Side-chain swaps in a minibinder against a RimJ/RimL acetyltransferase

The surface this binder covers is one helix and its flanking loops on a RimJ/RimL family protein N-acetyltransferase from Flavobacteriaceae. Valines and a tyrosine form a hydrophobic patch there, bordered by polar and acidic side chains. All structures and binding outcomes here are computed, and none has been tested by experiment.

Target sequence: MKTFKLLTDRLLLKSVEVSNLSEVHELLSIPEVDQYNALGIPTNKEVTNVYLQEWIDDFEMRKEFVFSIQNIANEEFMGLVSLKIGNPKYSIGSIWYKLHPDFWSKGYATESARRILKFSFEEIGLHRVEAGCAIENIGSVRVLEKIGMIKEGHKRKVLPLKTGWSDNYEFAMLEEDWK

Starting binder, 66 residues: DEELRELRSEFYELFREQQGAFSDAQKTRFARFINDLAKFSPEDREFYADLFRRDREAFLAAILSR

Computed backbone of the complex, before any changes:
Amino acid sequence: MKTFKLLTDRLLLKSVEVSNLSEVHELLSIPEVDQYNALGIPTNKEVTNVYLQEWIDDFEMRKEFVFSIQNIANEEFMGLVSLKIGNPKYSIGSIWYKLHPDFWSKGYATESARRILKFSFEEIGLHRVEAGCAIENIGSVRVLEKIGMIKEGHKRKVLPLKTGWSDNYEFAMLEEDWK
Amino acid sequence: DEELRELRSEFYELFREQQGAFSDAQKTRFARFINDLAKFSPEDREFYADLFRRDREAFLAAILSR
């Protein structure tokens, strides 16, 4: 499979590959990154490889497009960003991202997510893109607001986190909002 | 192989849905089973596919305990 790439001013978004196993495992094992993740920290690289291989297969099947986020200048791995495709009949997708803490608060999450919105509306042709985040995840809420997504709802106690059931904010953007 | 990819995806979904109930050892065992699926003979893959479709609890018992 040929590597698929998206570019921004500072970032290279590459379709995830088998060679990303150690980087992905390290990212997913960071407590601050895991804080709002219902799946929890992977027990070992065997578990991480199950996720990674599924993402690789889903990319080819066009079910979910998971990208590594890399610095365009030196290819340093910084995190993951994704567009998950729902039932094709409805033309709706959803986005998520995870960024290594060393790269927080530098606009990289916003830059990555905005590029995925461009991919979603201009290349895939989705009519609607959704994103949810725990209400306590102030950083993600701010990113979703900065990229122009609109808060449409508040779901009570939908995520089983280590700290208990968490509420989610539900955000969306329509293709007509994109331009 | 599309058949292998589909089977792996079915096992992945069960793993993802239920791993919260597994011990660390069980998670590792199930993960290794999924990751090694391509190494199984076609007969063994068909056996586990049939067991999975017939009885999810028996399937889990077969791969998580030994």
């Amino acid at each position: 499979m040929k590597t698929f790439k998206l570019l921004t001013d500072r970032l290279l978004l590459k379709s995830v590959e088998v060679s990303n196993l150690s980087e992905v495992h390290e990212l997913l094992s960071i407590p601050e990154v895991d804080q709002y993740n219902a799946l929890g920290i992977p027990t070992n690289k065997e578990v991480t490889n199950v996720y990674l291989q599924e993402w690789i297969d889903d990319f080819e099947m066009r079910k979910e497009f998971v990208f590594s986020i890399q610095n365009i200048a030196n290819e340093e791995f910084m995190g993951l960003v994704s567009l998950k495709i729902g039932n094709p009949k409805y033309s709706i997708g959803s986005i998520w991202y995870k960024l290594h803490p060393d790269f927080w608060s530098k606009g990289y999450a916003t830059e990555s997510a905005r590029r995925i919105l461009k991919f979603s509306f201009e290349e895939i042709g989705l009519h609607r893109v959704e994103a949810g985040c725990a209400i306590e995840n102030i950083g993600s809420v701010r990113v979703l607001e900065k990229i122009g997504m609109i808060k449409e709802g508040h779901k009570r106690k939908v995520l089983p986190l280590k700290t208990g059931w968490s509420d989610n904010y539900e955000f969306a953007m329509l293709e007509e909002d994109w331009k | 192989d599309e058949e292998l990819r589909e089977l792996r995806s079915e096992f992945y979904e069960l793993f993802r849905e239920q791993q919260g109930a597994f011990s660390d050892a069980q998670k590792t065992r199930f993960a290794r089973f999924i990751n090694d699926l391509a190494k199984f003979s076609p007969e063994d893959r068909e056996f586990y596919a049939d067991l999975f479709r017939r009885d999810r609890e028996a399937f889990l018992a077969a791969i998580l305990s030994r």

The binder's first helix lays Tyr12 and Phe15 across the patch of target Val47, Val50 and Tyr51, while its Arg5, Arg8 and Ser9 face the acidic stretch beyond. Its second helix runs from target Thr43 to Val50. Each round applies script-chosen swaps to the incumbent, the best design so far.

In round 1, T28S/A31W/N35H is predicted to weaken binding sharply. In the incumbent's second helix, Thr28 hydrogen-bonds to target Asn44, Ala31 sits against target Glu46 and Val47, and Asn35 hydrogen-bonds to target Glu46 and Asn49. The variant has no reliable placement on the target. Tryptophan may be too large for the alanine's space, though the swaps cannot be judged separately.

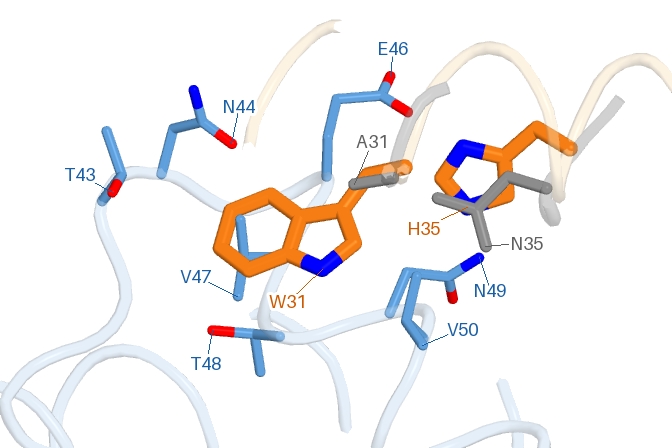
N35H and A31W laid onto the incumbent's pose near target Glu46, Val47 and Asn49, with old side chains gray, new ones orange and target residues blue. The close-ups each come from a single predicted structure, whose polar contacts are dashed; the text goes by what most predictions agree on, which may be fewer bonds.

In round 2, the predicted outcome of E6I/Y12A/N35Y is a large loss of binding. Binder Glu6 has no stable partner on the target, but Tyr12 covers target Val50, Tyr51 and Glu54. Alanine removes that ring, while tyrosine at 35 replaces a compact hydrogen-bonding amide with a bulky aromatic. Either could explain why no convincing complex emerges.

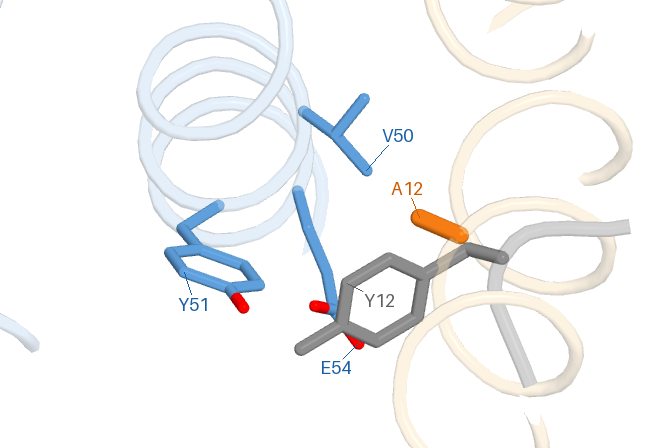
Y12A beside target Val50, Tyr51 and Glu54.

Against the target, round 3's F15V/D24T/K27N makes for a much worse predicted binder. The incumbent's Phe15 rests on target Val47, Val50 and Tyr51, its Asp24 meets target Thr43, and its Lys27 only grazes the surface. The variant's position is uncertain, but valine plausibly falls short of the patch that phenylalanine reaches.

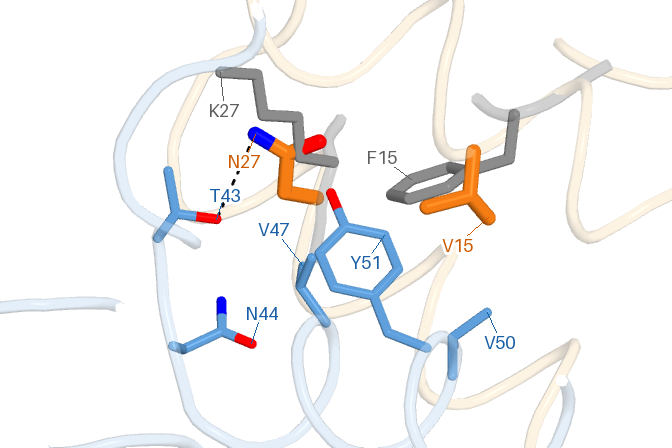
F15V and K27N with target Thr43, Val47, Val50 and Tyr51.

If R5E/S9A/A31V goes ahead in round 4, the incumbent is expected to remain the better binder by far. Binder Arg5 forms a salt bridge with target Glu60, and binder Ser9 hydrogen-bonds to target Glu54. The swaps put a negative charge near acidic residues, delete a hydroxyl and add a branch at closely packed position 31. All may contribute, and the model finds no dependable fit.

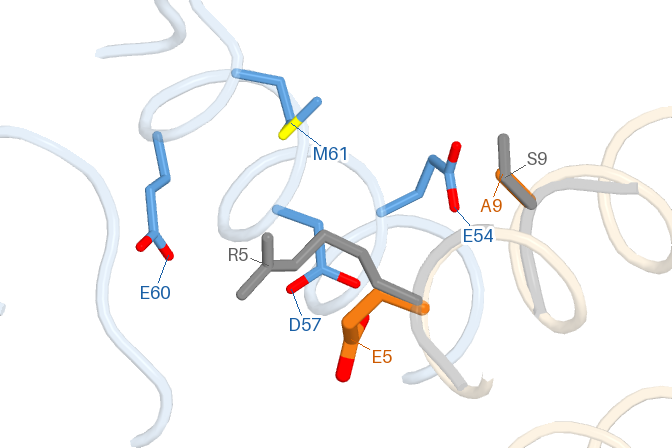
R5E and S9A laid onto the incumbent's pose near target Glu54, Asp57, Glu60 and Met61.

For R8Y/Y12D/R32A in round 5, predicted binding is far lower. Binder Arg8 pairs with target Glu54 and hydrogen-bonds to the backbone of target Val50, while binder Arg32 leans on target Glu46. Both positive charges go, and aspartate replaces the Tyr12 ring close to target Glu54. Repulsion and lost packing are likely, although the new contacts cannot be read with confidence.

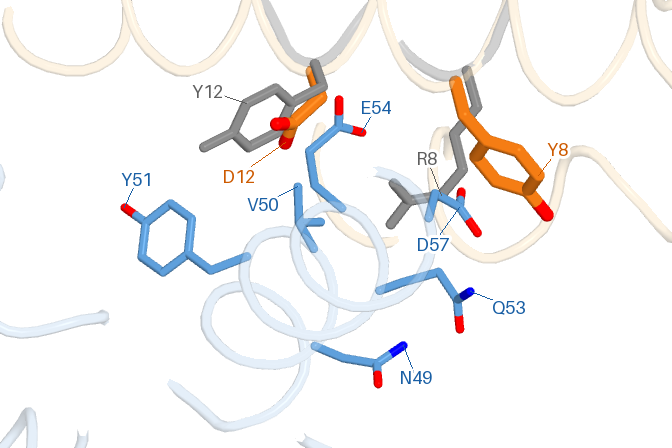
R8Y and Y12D laid onto the incumbent's pose near target Val50, Tyr51, Gln53 and Glu54.

In round 6, E6R/S9N/K27N/I34T greatly weakens modelled binding. Binder Ile34 normally contacts target Val50, and threonine offers that hydrophobic partner a smaller, more polar surface. Asparagine at 9 may also miss the serine's hydrogen bond to target Glu54. The incumbent makes little use of positions 6 and 27, and the variant yields no trustworthy arrangement to inspect.

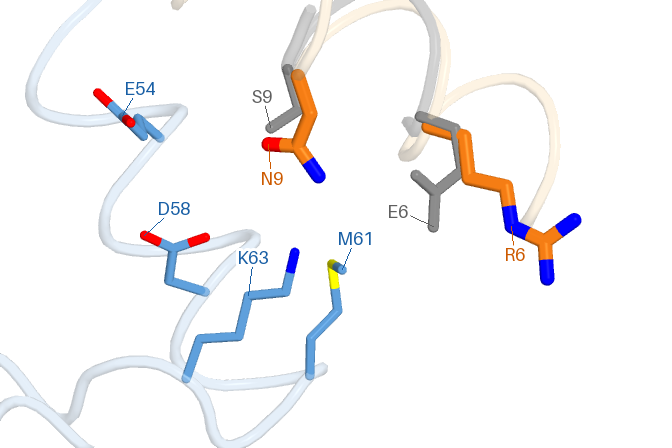
S9N and E6R with target Glu54, Asp58, Met61 and Lys63.

The computed outcome of E6D/Y12F/D24E in round 7 is a loss of binding. Binder Phe12 keeps the tyrosine's contacts with target Val50, Tyr51 and Glu54, binder Glu24 gains a hydrogen bond to target Thr43, and position 6 still lacks a lasting contact. These contacts do not explain the loss. The missing hydroxyl or aspartate's poorer fit to a helix might matter.

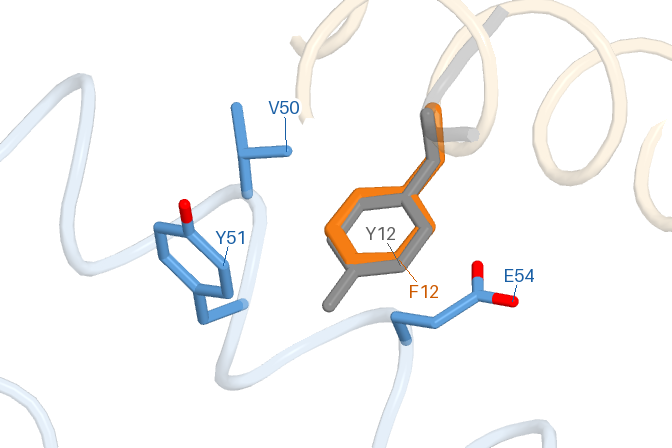
Y12F beside target Val50, Tyr51 and Glu54.

In round 8, E6M/A31M/N35H makes for a far worse binder in the prediction. As in round 1, a large side chain replaces binder Ala31 against target Glu46 and Val47, histidine replaces the hydrogen-bonding Asn35, and the binder cannot be placed reliably. The repetition suggests a tight fit along this part of the second helix, without showing which position is responsible.

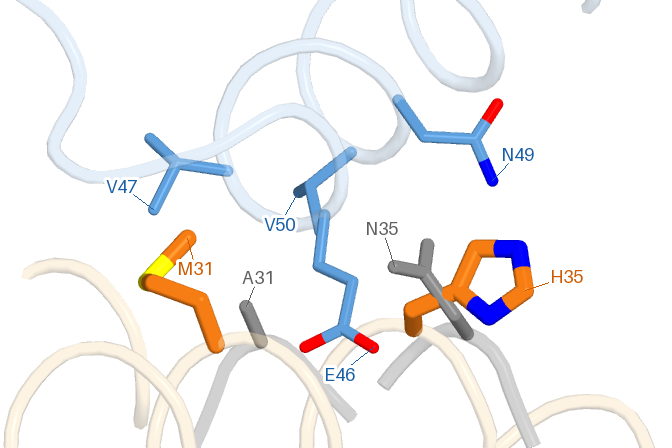
N35H and A31M with target Glu46, Val47, Asn49 and Val50.

If R5Y/Q18R/D24E goes ahead in round 9, the incumbent is predicted to be outperformed. Binder Tyr5 gives up the arginine's salt bridge to target Glu60 but still lies against target Asp57 and Met61, now also reaching Lys63 and hydrogen-bonding to Asp58. A ring tipped with a hydroxyl seems suited to this mix of methionine and charged groups. The binder's longer Glu24 adds a hydrogen bond to target Thr43, its Arg18 has no stable contact, and its Glu13 no longer sits near the like charge of target Glu54. D24E also appeared in the round 7 loss, so it does not guarantee a gain. All three swaps carry forward.

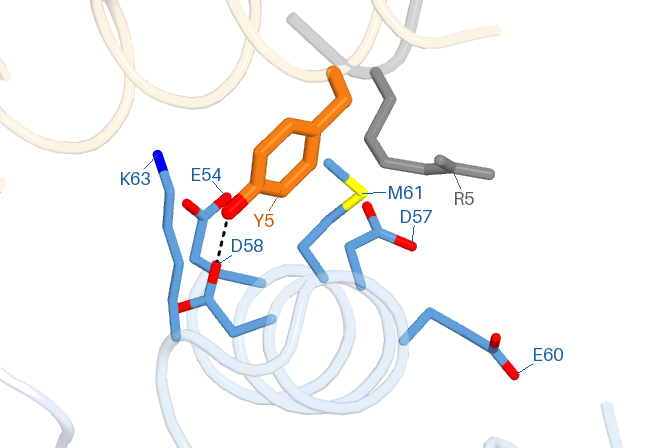
R5Y among target Asp57, Asp58, Glu60, Met61 and Lys63.

For S9Q/T28K/N35F in round 10, computed binding is much lower. Each swap replaces a short hydrogen-bonding side chain, with the partners being target Glu54 for Ser9, target Asn44 for Thr28, and target Glu46 and Asn49 for Asn35. Glutamine and lysine may overshoot, and a phenyl ring cannot make the amide's bonds. The bound arrangement is left unresolved.

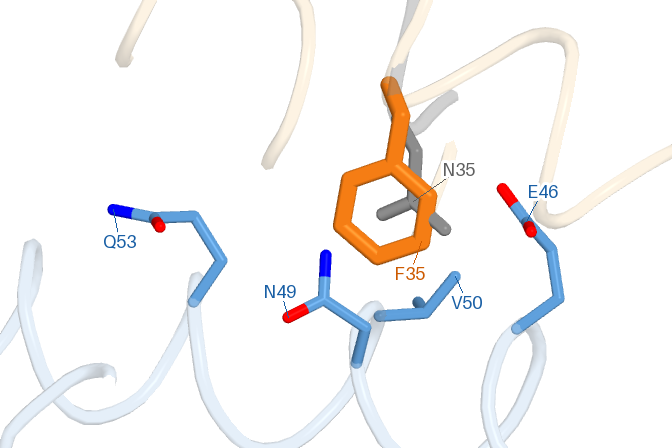
N35F laid onto the incumbent's pose near target Glu46, Asn49, Val50 and Gln53.

In round 11, Y5L/Q19I/L37F/R56P is expected to weaken binding severely. Binder Leu5 only brushes target Asp57, losing the tyrosine's broad contact and its bond to target Asp58. Binder Ile19 cannot keep the glutamine's hydrogen bond to target Tyr51, and binder Arg8 lets go of the target Val50 backbone. Binder positions 37 and 56 have no lasting target contact before or after, though proline could disturb the fourth helix.

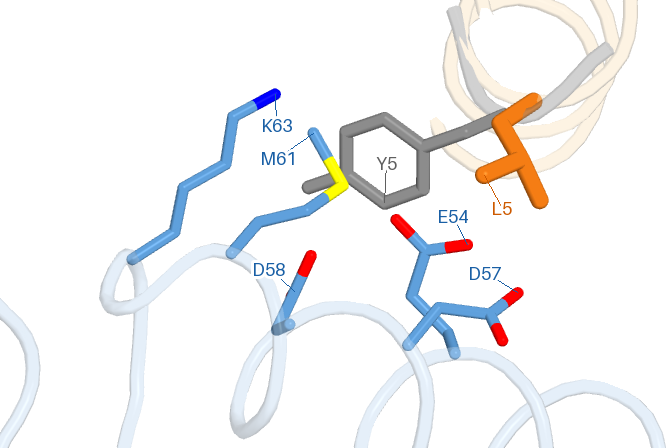
Y5L with target Asp57, Asp58, Met61 and Lys63.

The modelled outcome of R8K/E24H/T28L in round 12 is a steep loss of binding. Lysine keeps the charge of binder Arg8 but lacks the branched guanidinium group that probably lets it engage target Glu54 and the Val50 backbone together. The other swaps replace the binder's hydrogen-bond partners for target Thr43 and Asn44. With no credible complex, the blame cannot be divided.

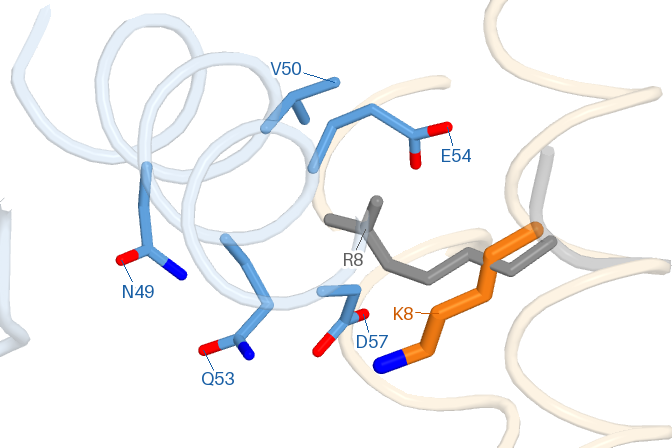
R8K laid onto the incumbent's pose near target Val50, Gln53 and Glu54.

Against the target, round 13's R8K/Q19R/T28I makes for a much poorer predicted binder. Again the binder loses Arg8, and a hydrophobic residue replaces the Thr28 hydroxyl facing target Asn44. Arginine also replaces the Gln19 amide bonded to target Tyr51. The placement is once more uncertain, and since positions 8 and 28 change together in both rounds, lysine alone cannot be faulted.

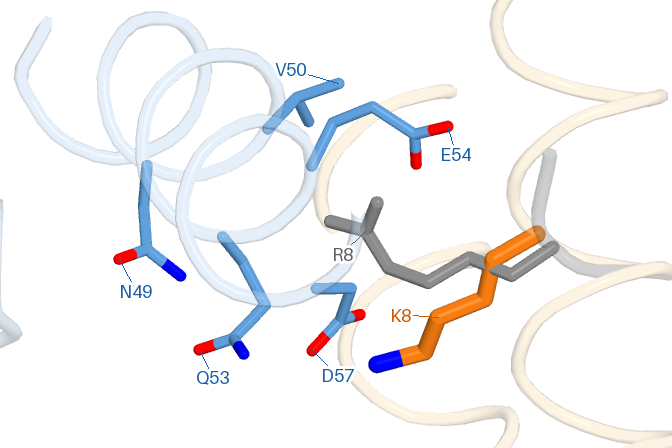
R8K laid onto the incumbent's pose, with target Asn49, Val50, Gln53, Glu54 and Asp57.

If F22L/K27Q/R32K goes ahead in round 14, the incumbent is expected to be surpassed as a binder. Where binder Lys27 only skimmed target Thr43 and Val47, Gln27 hydrogen-bonds to Thr43, and binder Glu24 loses its own bond to that residue. Binder Lys32 keeps the contact with target Glu46, while loop position 22 still has no regular partner. Elsewhere, binder Asn35 gains contact with target Val50 and binder Phe15 leaves target Tyr51. The gain may reflect a small resettling of the interface, and all three swaps are kept.

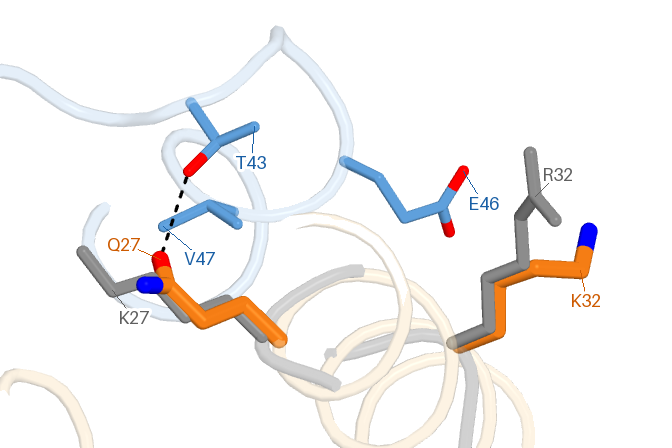
K27Q and R32K with target Thr43, Glu46 and Val47.

For L7T/D36G/A38K/I63V in round 15, predicted binding is higher. These binder positions, in the first, second and fourth helices, make no sustained target contact before or after, so the contacts offer no explanation. Removing an aspartate and adding a lysine shifts the binder's charge in a direction that might suit an acidic site. The variant becomes the incumbent.

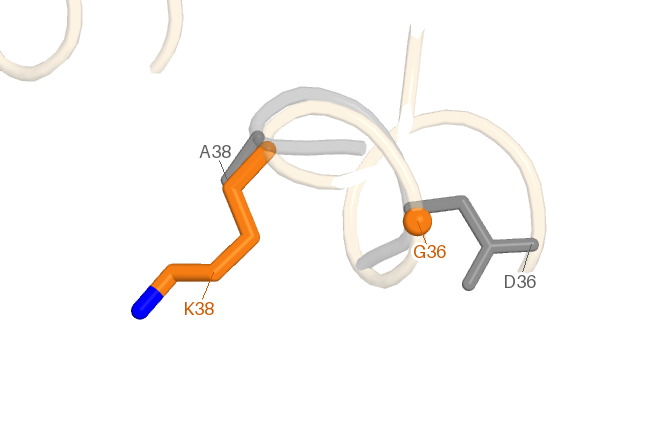
A38K and D36G, with no target residue near enough to be drawn.

In round 16, F15L/Q19M/T28N weakens predicted binding. Binder Leu15 holds target Val50 but loses Val47. Binder Met19 now touches Val47, at the cost of the glutamine's hydrogen bond to target Tyr51, and binder Arg16 also loses the contact it has with Tyr51 in the incumbent. Binder Asn28 preserves the bond to target Asn44, so the changes around the hydrophobic patch look the likelier cause.

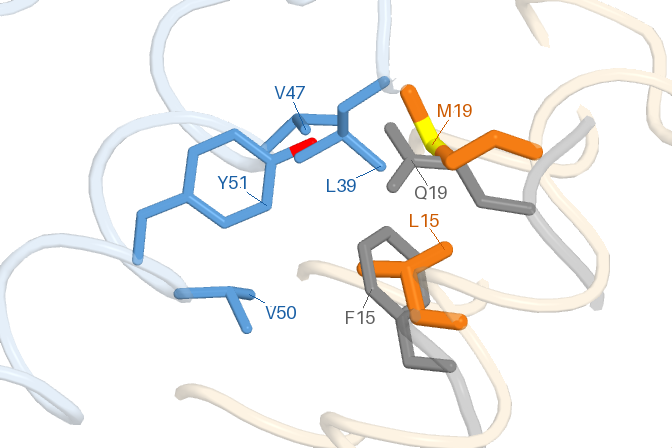
Q19M and F15L with target Leu39, Val47, Val50 and Tyr51.

In round 17, the expected outcome of E2D/R8L/K32S is a loss of binding. The binder's shorter Asp2 and Ser32 scarcely reach target Met61 and Glu46, respectively. Its Leu8 gives up the arginine's contacts with target Val50, Gln53 and Glu54, and merely grazes Asp57. The neighbours rearrange: binder Ser9 loses its bond to target Glu54, and binder Tyr12 and Arg16 leave target Tyr51. New contacts from binder Tyr12, Phe15 and Arg16 to target Asp57, Tyr51 and Glu54, respectively, apparently do not compensate.

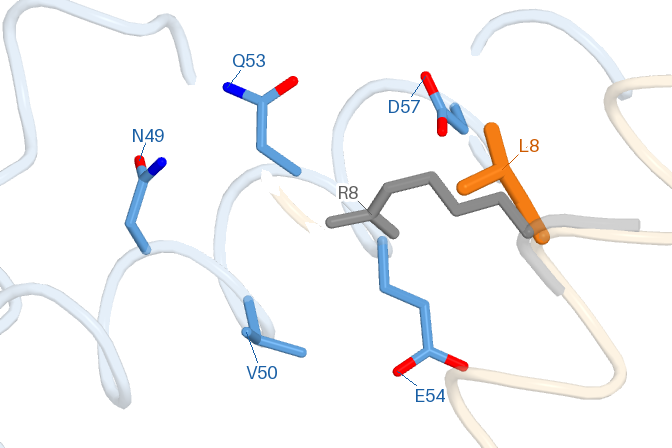
R8L with target Val50, Gln53, Glu54 and Asp57.

The best design is the round 15 incumbent, which carries R5Y/L7T/Q18R/F22L/D24E/K27Q/R32K/D36G/A38K/I63V. Its interface is modelled with confidence, and it is predicted to bind far better than the starting design.

Final sequence: DEELYETRSEFYELFRERQGALSEAQQTRFAKFINGLKKFSPEDREFYADLFRRDREAFLAAVLSR

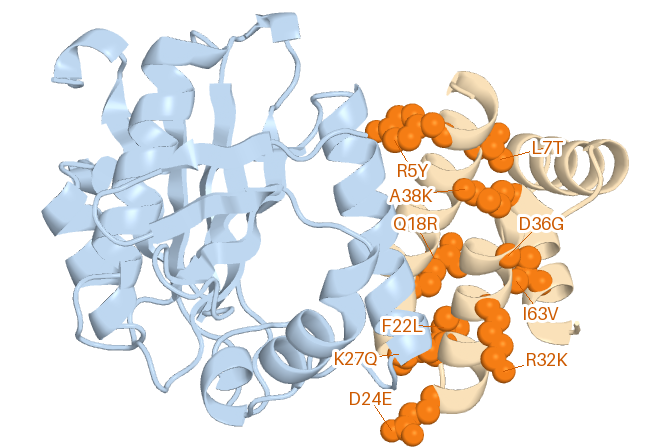
The whole final complex, with the target pale blue, the binder pale orange and side chains that differ from the start as orange spheres.

Since every round combines swaps, the preferences at single positions are inferences. The predictions favor a binder that covers target Val47, Val50 and Tyr51 with aromatic Tyr12 and Phe15, hydrophobic Ile34 and a small Ala31. Toward the acidic end of the site, they favor binder Arg8 and Ser9 facing target Glu54, and a tyrosine at 5 that can lie on target Met61 while bonding to Asp58. Elsewhere they favor neutral hydrogen-bonding side chains of suitable reach: Gln19 for target Tyr51, Gln27 for target Thr43, Thr28 for target Asn44, and Asn35 for target Glu46 and Asn49.

The predictions disfavor designs that shrink the binder's central rings, add bulk at 31 or 35, give up Arg8, put acids at 5 or 12, or replace the hydrogen-bonding groups at 5, 19 and 28 with purely hydrophobic side chains.